# Substitutions in a minibinder designed against Endonuclease V from *Ignisphaera aggregans*

Target sequence: MAFLVENALRAQKILSKHIVIQPISISAIDTIAGVDVSYKGDMGCAVAVAYSLKSRTLITYSQHCEKVLVPYIPGLLAFREAPLMIKALMQLLSKTSIDVTLVNGHGMAHPRKCGIASHIGVVLSIPTIGVAKSLLYGNVAQIGGDEVIVIDGVVVGYVIRGGSKKIYVSIGNKVTAEDAATIVLSVWNCSYTLPEPLRLADELSRKIVRKLA

Starting minibinder sequence: EEEEEERDEREFRRLQREFRKLARKARRLIRELRRSGDDSAGRLARLLERSLRRSNRFVRKFDPDDVAAFDIFILALKYLVDIAKDFLRRKRRR

Modelled complex:
Amino acid sequence: MAFLVENALRAQKILSKHIVIQPISISAIDTIAGVDVSYKGDMGCAVAVAYSLKSRTLITYSQHCEKVLVPYIPGLLAFREAPLMIKALMQLLSKTSIDVTLVNGHGMAHPRKCGIASHIGVVLSIPTIGVAKSLLYGNVAQIGGDEVIVIDGVVVGYVIRGGSKKIYVSIGNKVTAEDAATIVLSVWNCSYTLPEPLRLADELSRKIVRKLA
Amino acid sequence: EEEEEERDEREFRRLQREFRKLARKARRLIRELRRSGDDSAGRLARLLERSLRRSNRFVRKFDPDDVAAFDIFILALKYLVDIAKDFLRRKRRR
């Protein structure tokens, strides 16, 4: 196999050192991106959507499809999917401004604090938030009225519940854990498993892969 | 062990050469994009500048631990260069 786990682990350690944690005010945000990948056979298609918070509608989207050769390995998802997501996001960023990007997958809630949302955020130098349906790594603790995800004594994310559903929100890049949770809550109505920008990216990526030969 | 580090050093030298070529192209493209004056050109110029700066952090010194990360940044820069070239070609046709 051309993919080397050892190189991936070393890359994650280096990339995690470049994560920036900083506040981002919800009042300064209008355009939220969502990015996801769907598969048909060994073909993967990433879709990156731009969603307007003001109008609550899809602005535009970009896509990138290619053959995926890197296998799924827990904790190394980024090496399988980030190349596709990055290409879709770069095309989207050339078309419209994006204030923050939701990535389907974890950010800092990860064994090396470098899940796919952090990987993408660091490589593109953009604000990113990881959103996932299950915990990969970290200790869940109660702090006040909040369920938080802690690694090495640092809050890296939140568990957010809505009815019978829950999602795991973590810092990707250029956001605090609290602001990441606030932003996700602004676009998650709990009628769907995922926040609206990610629901749209999932829906479009599935539609696109179904049309492949 | 020594064979692994020799492979890493050869790869690093390859990446250095590739970075130098891409950096020259990126700097020309940034200037041209800024002359264009529209919002999309401005966004591409800023993306290229950030990608160039982040890639440049690795170029001076061989460290075997850095090679895989350097490669990731080079691939991103390469793709941005291609996007910028295509953007400017489309703009010249008008």

All structures described here were generated by a model, and the effects on binding were predicted from those interfaces rather than measured.

## D65S

The D65S mutant outperformed the starting design in silico and became the template. Binder position 65, in the loop before helix 3, only grazed target R10 and I14 as either aspartate or serine. Nearby, the binder's D66 came to rest against I14 while its F58 lost that contact. A small, neutral side chain may have let the loop settle differently, but the contacts gave no clear explanation.

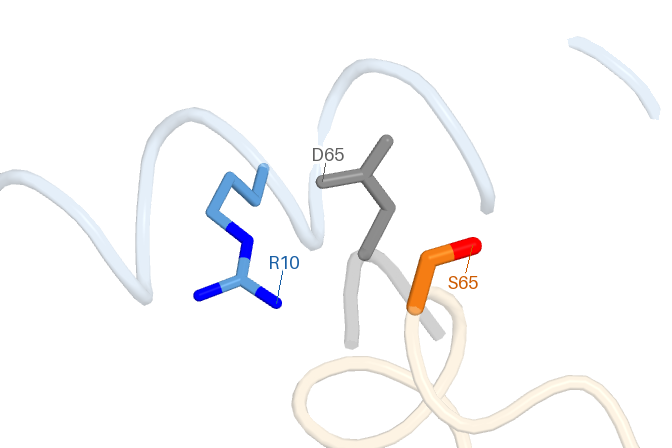
D65S beside target R10, with the old side chain in gray, the new one in orange and the target in blue. These views use one predicted model apiece and draw its polar contacts as dashes; the description keeps to bonds found in a majority of the models.

## A69L/F73L

A69L/F73L underperformed the template in silico and was discarded. In binder helix 3, A69 had lain against target I14, whereas leucine reached L15, H18 and V122. F73 had spanned target L15, V122 and V123, but its replacement kept only V123. The binder's D66 and A68 also lost their target contacts, suggesting that redistributing hydrophobic bulk had unsettled the start of the helix.

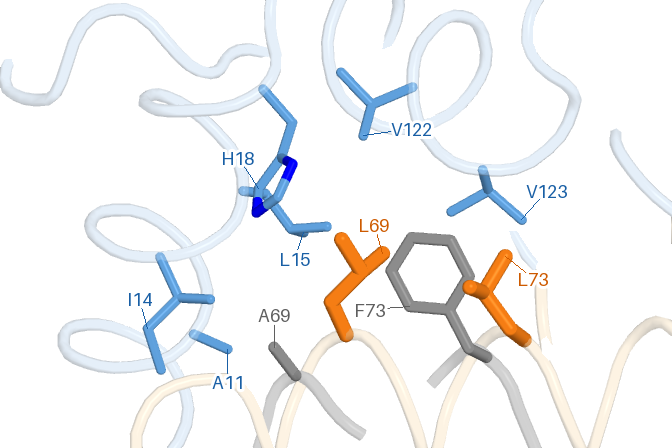
A69L/F73L with target A11, I14, L15, H18, V122 and V123.

## A69L

On its own, A69L underperformed the template by a wide margin in silico. Where the binder's alanine had fitted against target I14, no contacts could be assigned to leucine because the complex could not be modelled reliably. Position 69 probably had little spare room, and the milder loss in the double mutant suggested that shrinking F73 had partly accommodated the leucine.

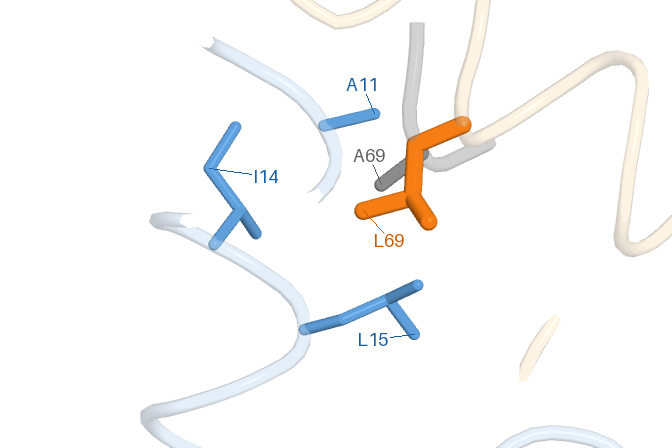
A69L near target A11, I14 and L15.

## L47I

L47I also fell far below the template in silico. Both isomers contacted target L93 from binder helix 2, and the binder's R43 even gained contacts with L93 and S97, so the contacts did not account for the loss. Isoleucine branches closer to the backbone and favors helices less than leucine, either of which may have mattered.

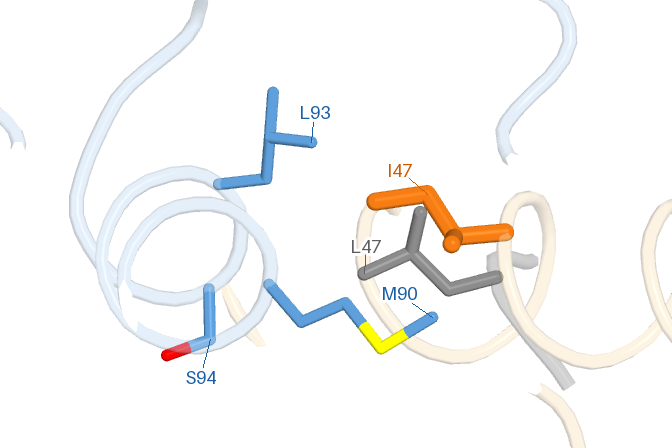
L47I among target M90, L93 and S94.

## I72D/F73N

The I72D/F73N mutant strongly underperformed in silico, and its placement on the target was uncertain. In the template, binder I72 lay against target H119, and F73 covered L15, V122 and V123. Short polar side chains would be expected to cover this largely nonpolar surface poorly and to be costly to bury, although the effects of the two substitutions could not be separated.

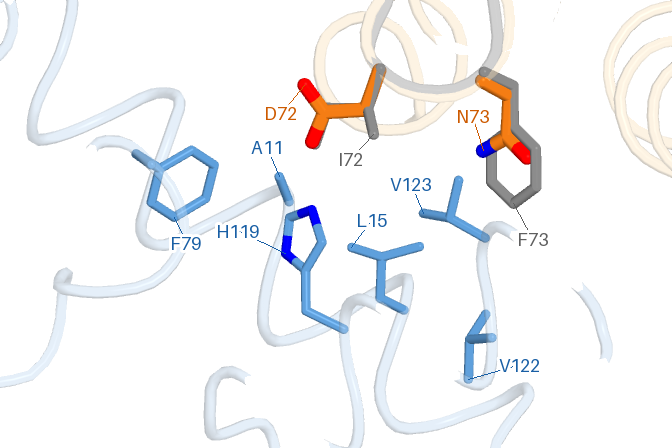
I72D/F73N with target A11, L15, F79, H119, V122 and V123.

## R43Q

R43Q left the design far behind the template in silico. The arginine, in binder helix 2, had rested against target T96, in a loop just beyond a helix end. Glutamine instead hydrogen-bonded to the backbone of L93 and T96 and touched L93 and S97, while binder A68 lost target A11. Arginine's length or positive charge may have suited this site better; the new hydrogen bonds brought no net predicted benefit.

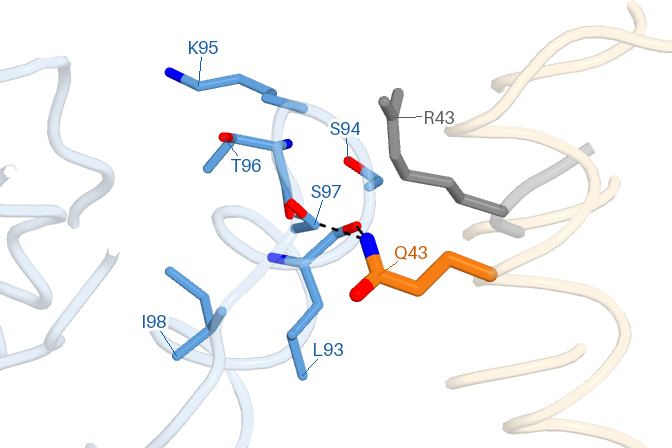
R43Q beside the target segment from L93 to I98.

## R43L/R50Y

R43L/R50Y likewise underperformed substantially in silico and gave no dependable model of the complex. It removed two positive charges from binder helix 2: R43, which contacted target T96, and R50, which only brushed L124. The result was consistent with a preference for arginine at position 43, but the tyrosine could also have been responsible.

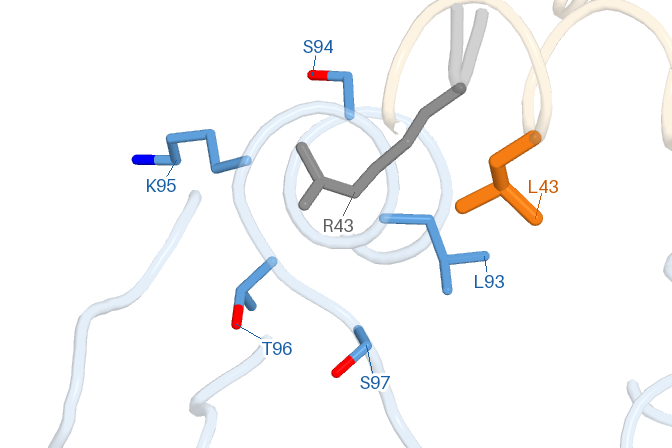
The R43L substitution with target L93, S94, K95, T96 and S97.

## S51Q

With S51Q, the design outperformed the template in silico and replaced it. The serine in binder helix 2 had made no lasting target contact. Glutamine lay against target M90 and hydrogen-bonded to the backbone of V123, so its length and amide tip probably allowed it to bridge two target helices. Elsewhere, binder R43, F58 and A69 gained contacts with target S97, H18 and A11, respectively. The improvement came despite the loss of contacts with target S94 and of a salt bridge between binder D8 and target R10.

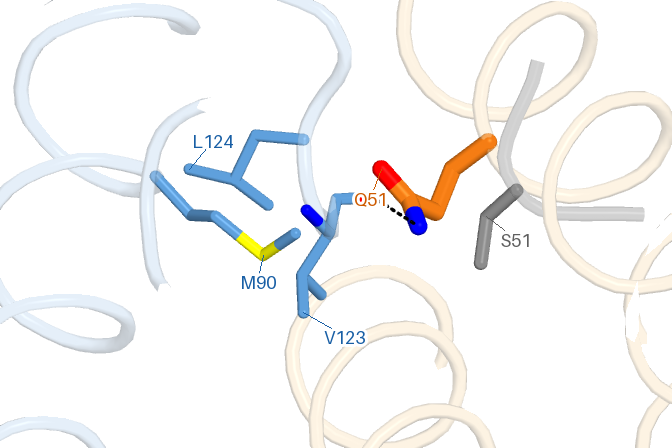
S51Q with target M90, V123 and L124.

## Q51V

Q51V markedly underperformed the new template in silico, so glutamine was retained. The binder's valine scarcely reached target V123 and kept neither the hydrogen bond nor the M90 contact. The accompanying gains at binder R43, F58 and A69 disappeared, and the return of the D8 salt bridge did not compensate. Like serine, valine was probably too short, and it had no polar tip to offer the target backbone.

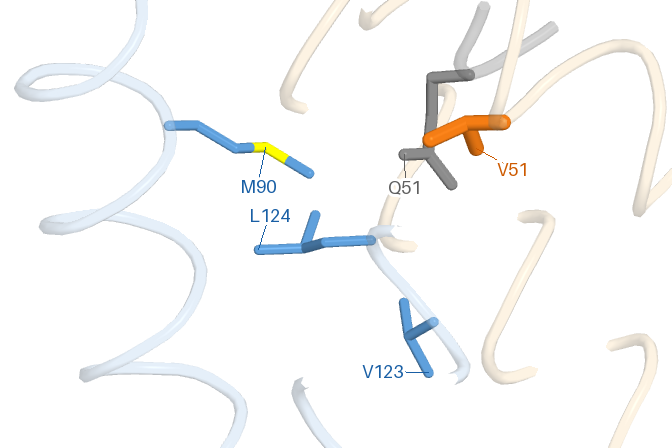
Q51V with target M90, V123 and L124.

## D8M

The D8M mutant roughly matched the template in silico and was not adopted. In binder helix 1, the aspartate had by then only skimmed target N7, and methionine found no consistent partner. Binder R50 and Y79 gained contacts elsewhere without a clear benefit. Position 8 appeared peripheral, with little need for its charge.

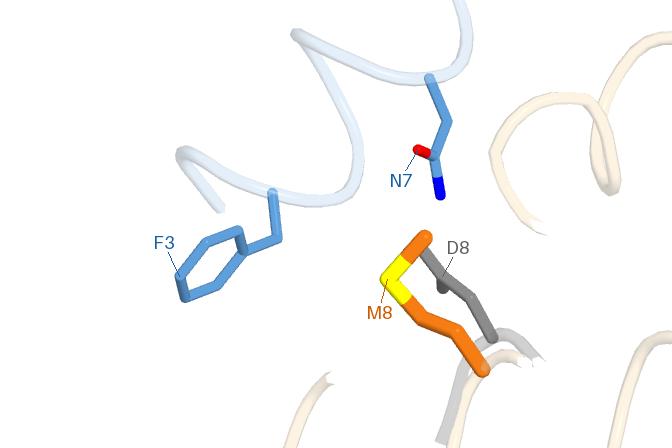
D8M near target F3 and N7.

## D63Y/F73M

D63Y/F73M underperformed in silico, leaving the template unchanged. Binder loop residue D63 had been in marginal contact with target R10, and tyrosine made no stable contact. At binder position 73, methionine kept target V123 but lost L15, and the neighboring I72 lost V123. The broad phenylalanine ring may have covered this patch better than a flexible chain, though a cost from D63Y could not be excluded.

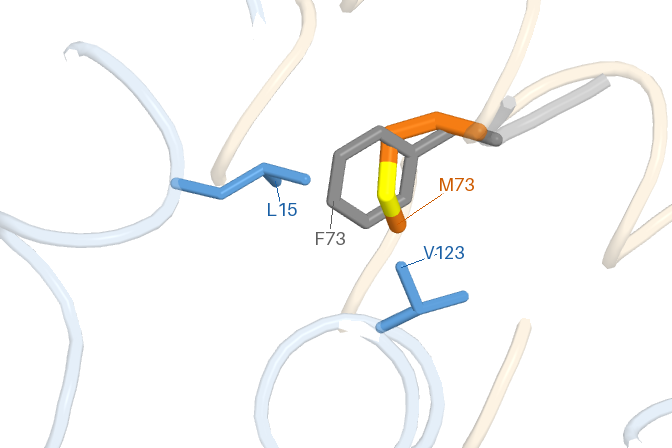
The F73M substitution with target L15 and V123.

## D8G/L80P

D8G/L80P outperformed the template in silico, and both substitutions were carried forward. Glycine in binder helix 1 gave up the aspartate's slight contact with target N7, while proline in helix 3 preserved the leucine's contact with target M90. Binder L47 also gained M90, and L75 lost target P83. Proline usually disrupts helices, but a local distortion might have improved the fit around M90. Neither substitution was tested alone, so the gain belonged to the pair.

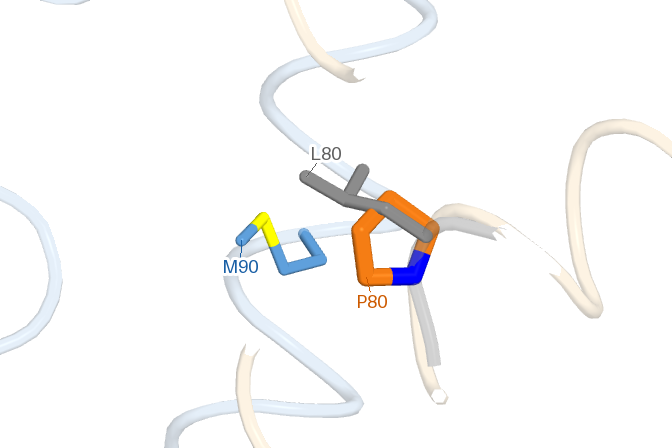
The L80P substitution against target M90.

## E11Q/A76P

E11Q/A76P underperformed the template heavily in silico. Binder position 11, in helix 1, lost its contact with target M1. In helix 3, A76 had lain at the margins of target M90 and V123, whereas proline pressed against V123 and L124. Binder Q51 lost its hydrogen bond to V123, and S65 and A69 lost contact with target R10 and A11. A further proline in this helix may have displaced these residues, although E11Q could have contributed.

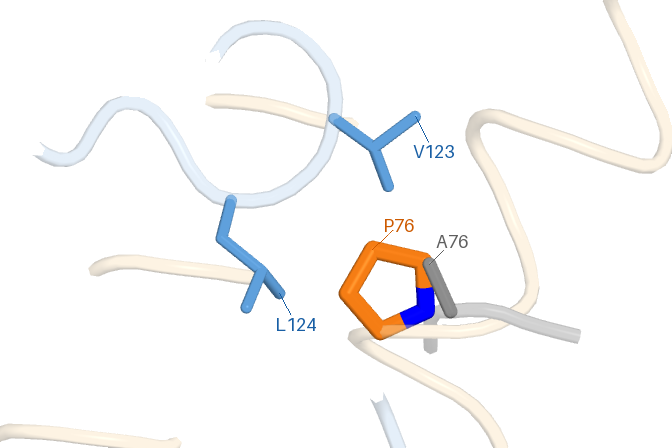
The A76P substitution with target V123 and L124.

## I72E

A large drop below the template followed I72E in silico. The isoleucine in binder helix 3 had nestled among target F79, H119 and V123. Glutamate retained only H119, to which it formed a hydrogen bond. That bond probably could not repay the lost hydrophobic contact and the burial of a charge, in keeping with the earlier mutant that carried aspartate here.

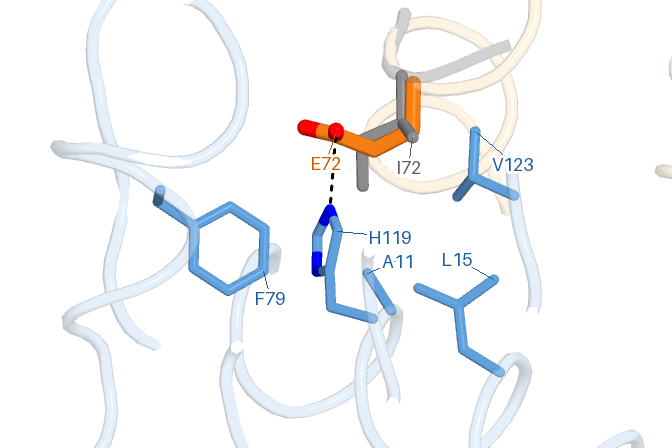
I72E among target A11, L15, F79, H119 and V123.

## Y79F

Y79F performed on a par with the template in silico, and tyrosine was kept. In binder helix 3, it had lain along target P83, I86 and K87, while phenylalanine kept only K87. The hydroxyl and the broader contact therefore seemed dispensable when an aromatic ring remained.

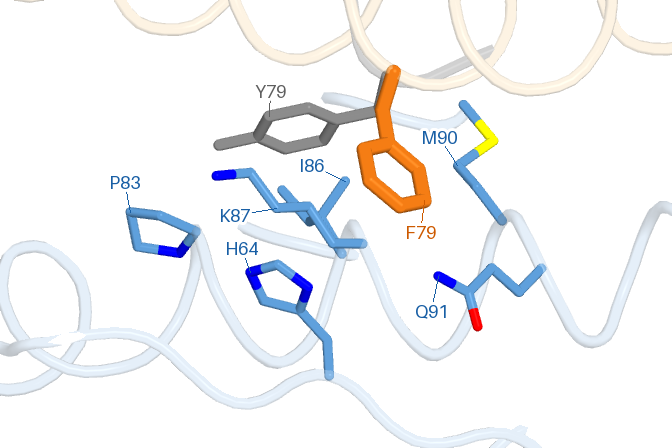
Y79F with target H64, P83, I86, K87, M90 and Q91.

## R54N

R54N made no appreciable difference in silico and was not carried forward. From binder helix 2, both arginine and asparagine hydrogen-bonded to the backbone of target V122 and touched S125, and asparagine added a bond to the V123 backbone. Hydrogen bonding, rather than charge, may have been what this position supplied.

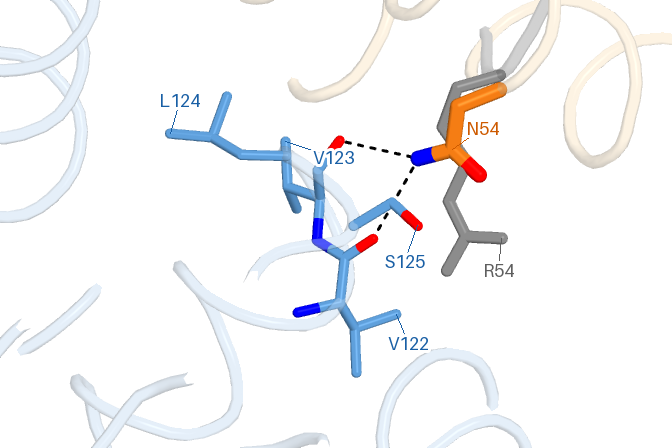
R54N beside target V122, V123, L124 and S125.

## The final design and the target's preferences

The best design overall carried D8G/S51Q/D65S/L80P. It greatly outperformed the starting design in silico, and its interface was modelled with confidence.

Final sequence: EEEEEERGEREFRRLQREFRKLARKARRLIRELRRSGDDSAGRLARLLERQLRRSNRFVRKFDPSDVAAFDIFILALKYPVDIAKDFLRRKRRR

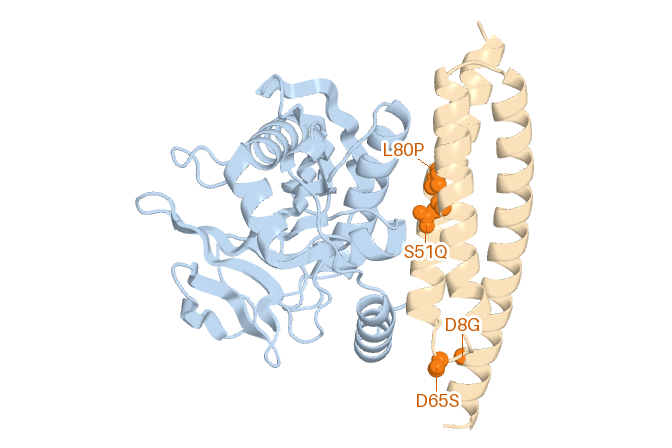
The final complex, with the target in pale blue, the binder in pale orange and the side chains that differ from the start as orange spheres.

The predictions favored a hydrophobic center on binder helix 3: isoleucine at 72 against target F79, H119 and V123, a small alanine at 69 against A11, and probably phenylalanine at 73 across L15 and V123. On binder helix 2, they favored glutamine at 51 to reach target M90 and the V123 backbone, leucine at 47 against M90, L93 and S94, and arginine at 43 along S94 to T96. Serine was preferred to aspartate at binder position 65, beside target R10. Binder positions 8, 54 and 79 were more permissive, the last two accepting another hydrogen-bond donor and another aromatic ring, respectively.

The predictions argued against acidic residues at binder position 72, added bulk at 69, isoleucine at 47, short side chains at 51 and the loss of arginine at 43. Proline appeared in a favored pair at position 80 and a disfavored pair at 76, so it offered no general rule. Across the interface, new hydrogen bonds alone were a poor guide, and the clearest case of a favored one came from a side chain that also added nonpolar contact.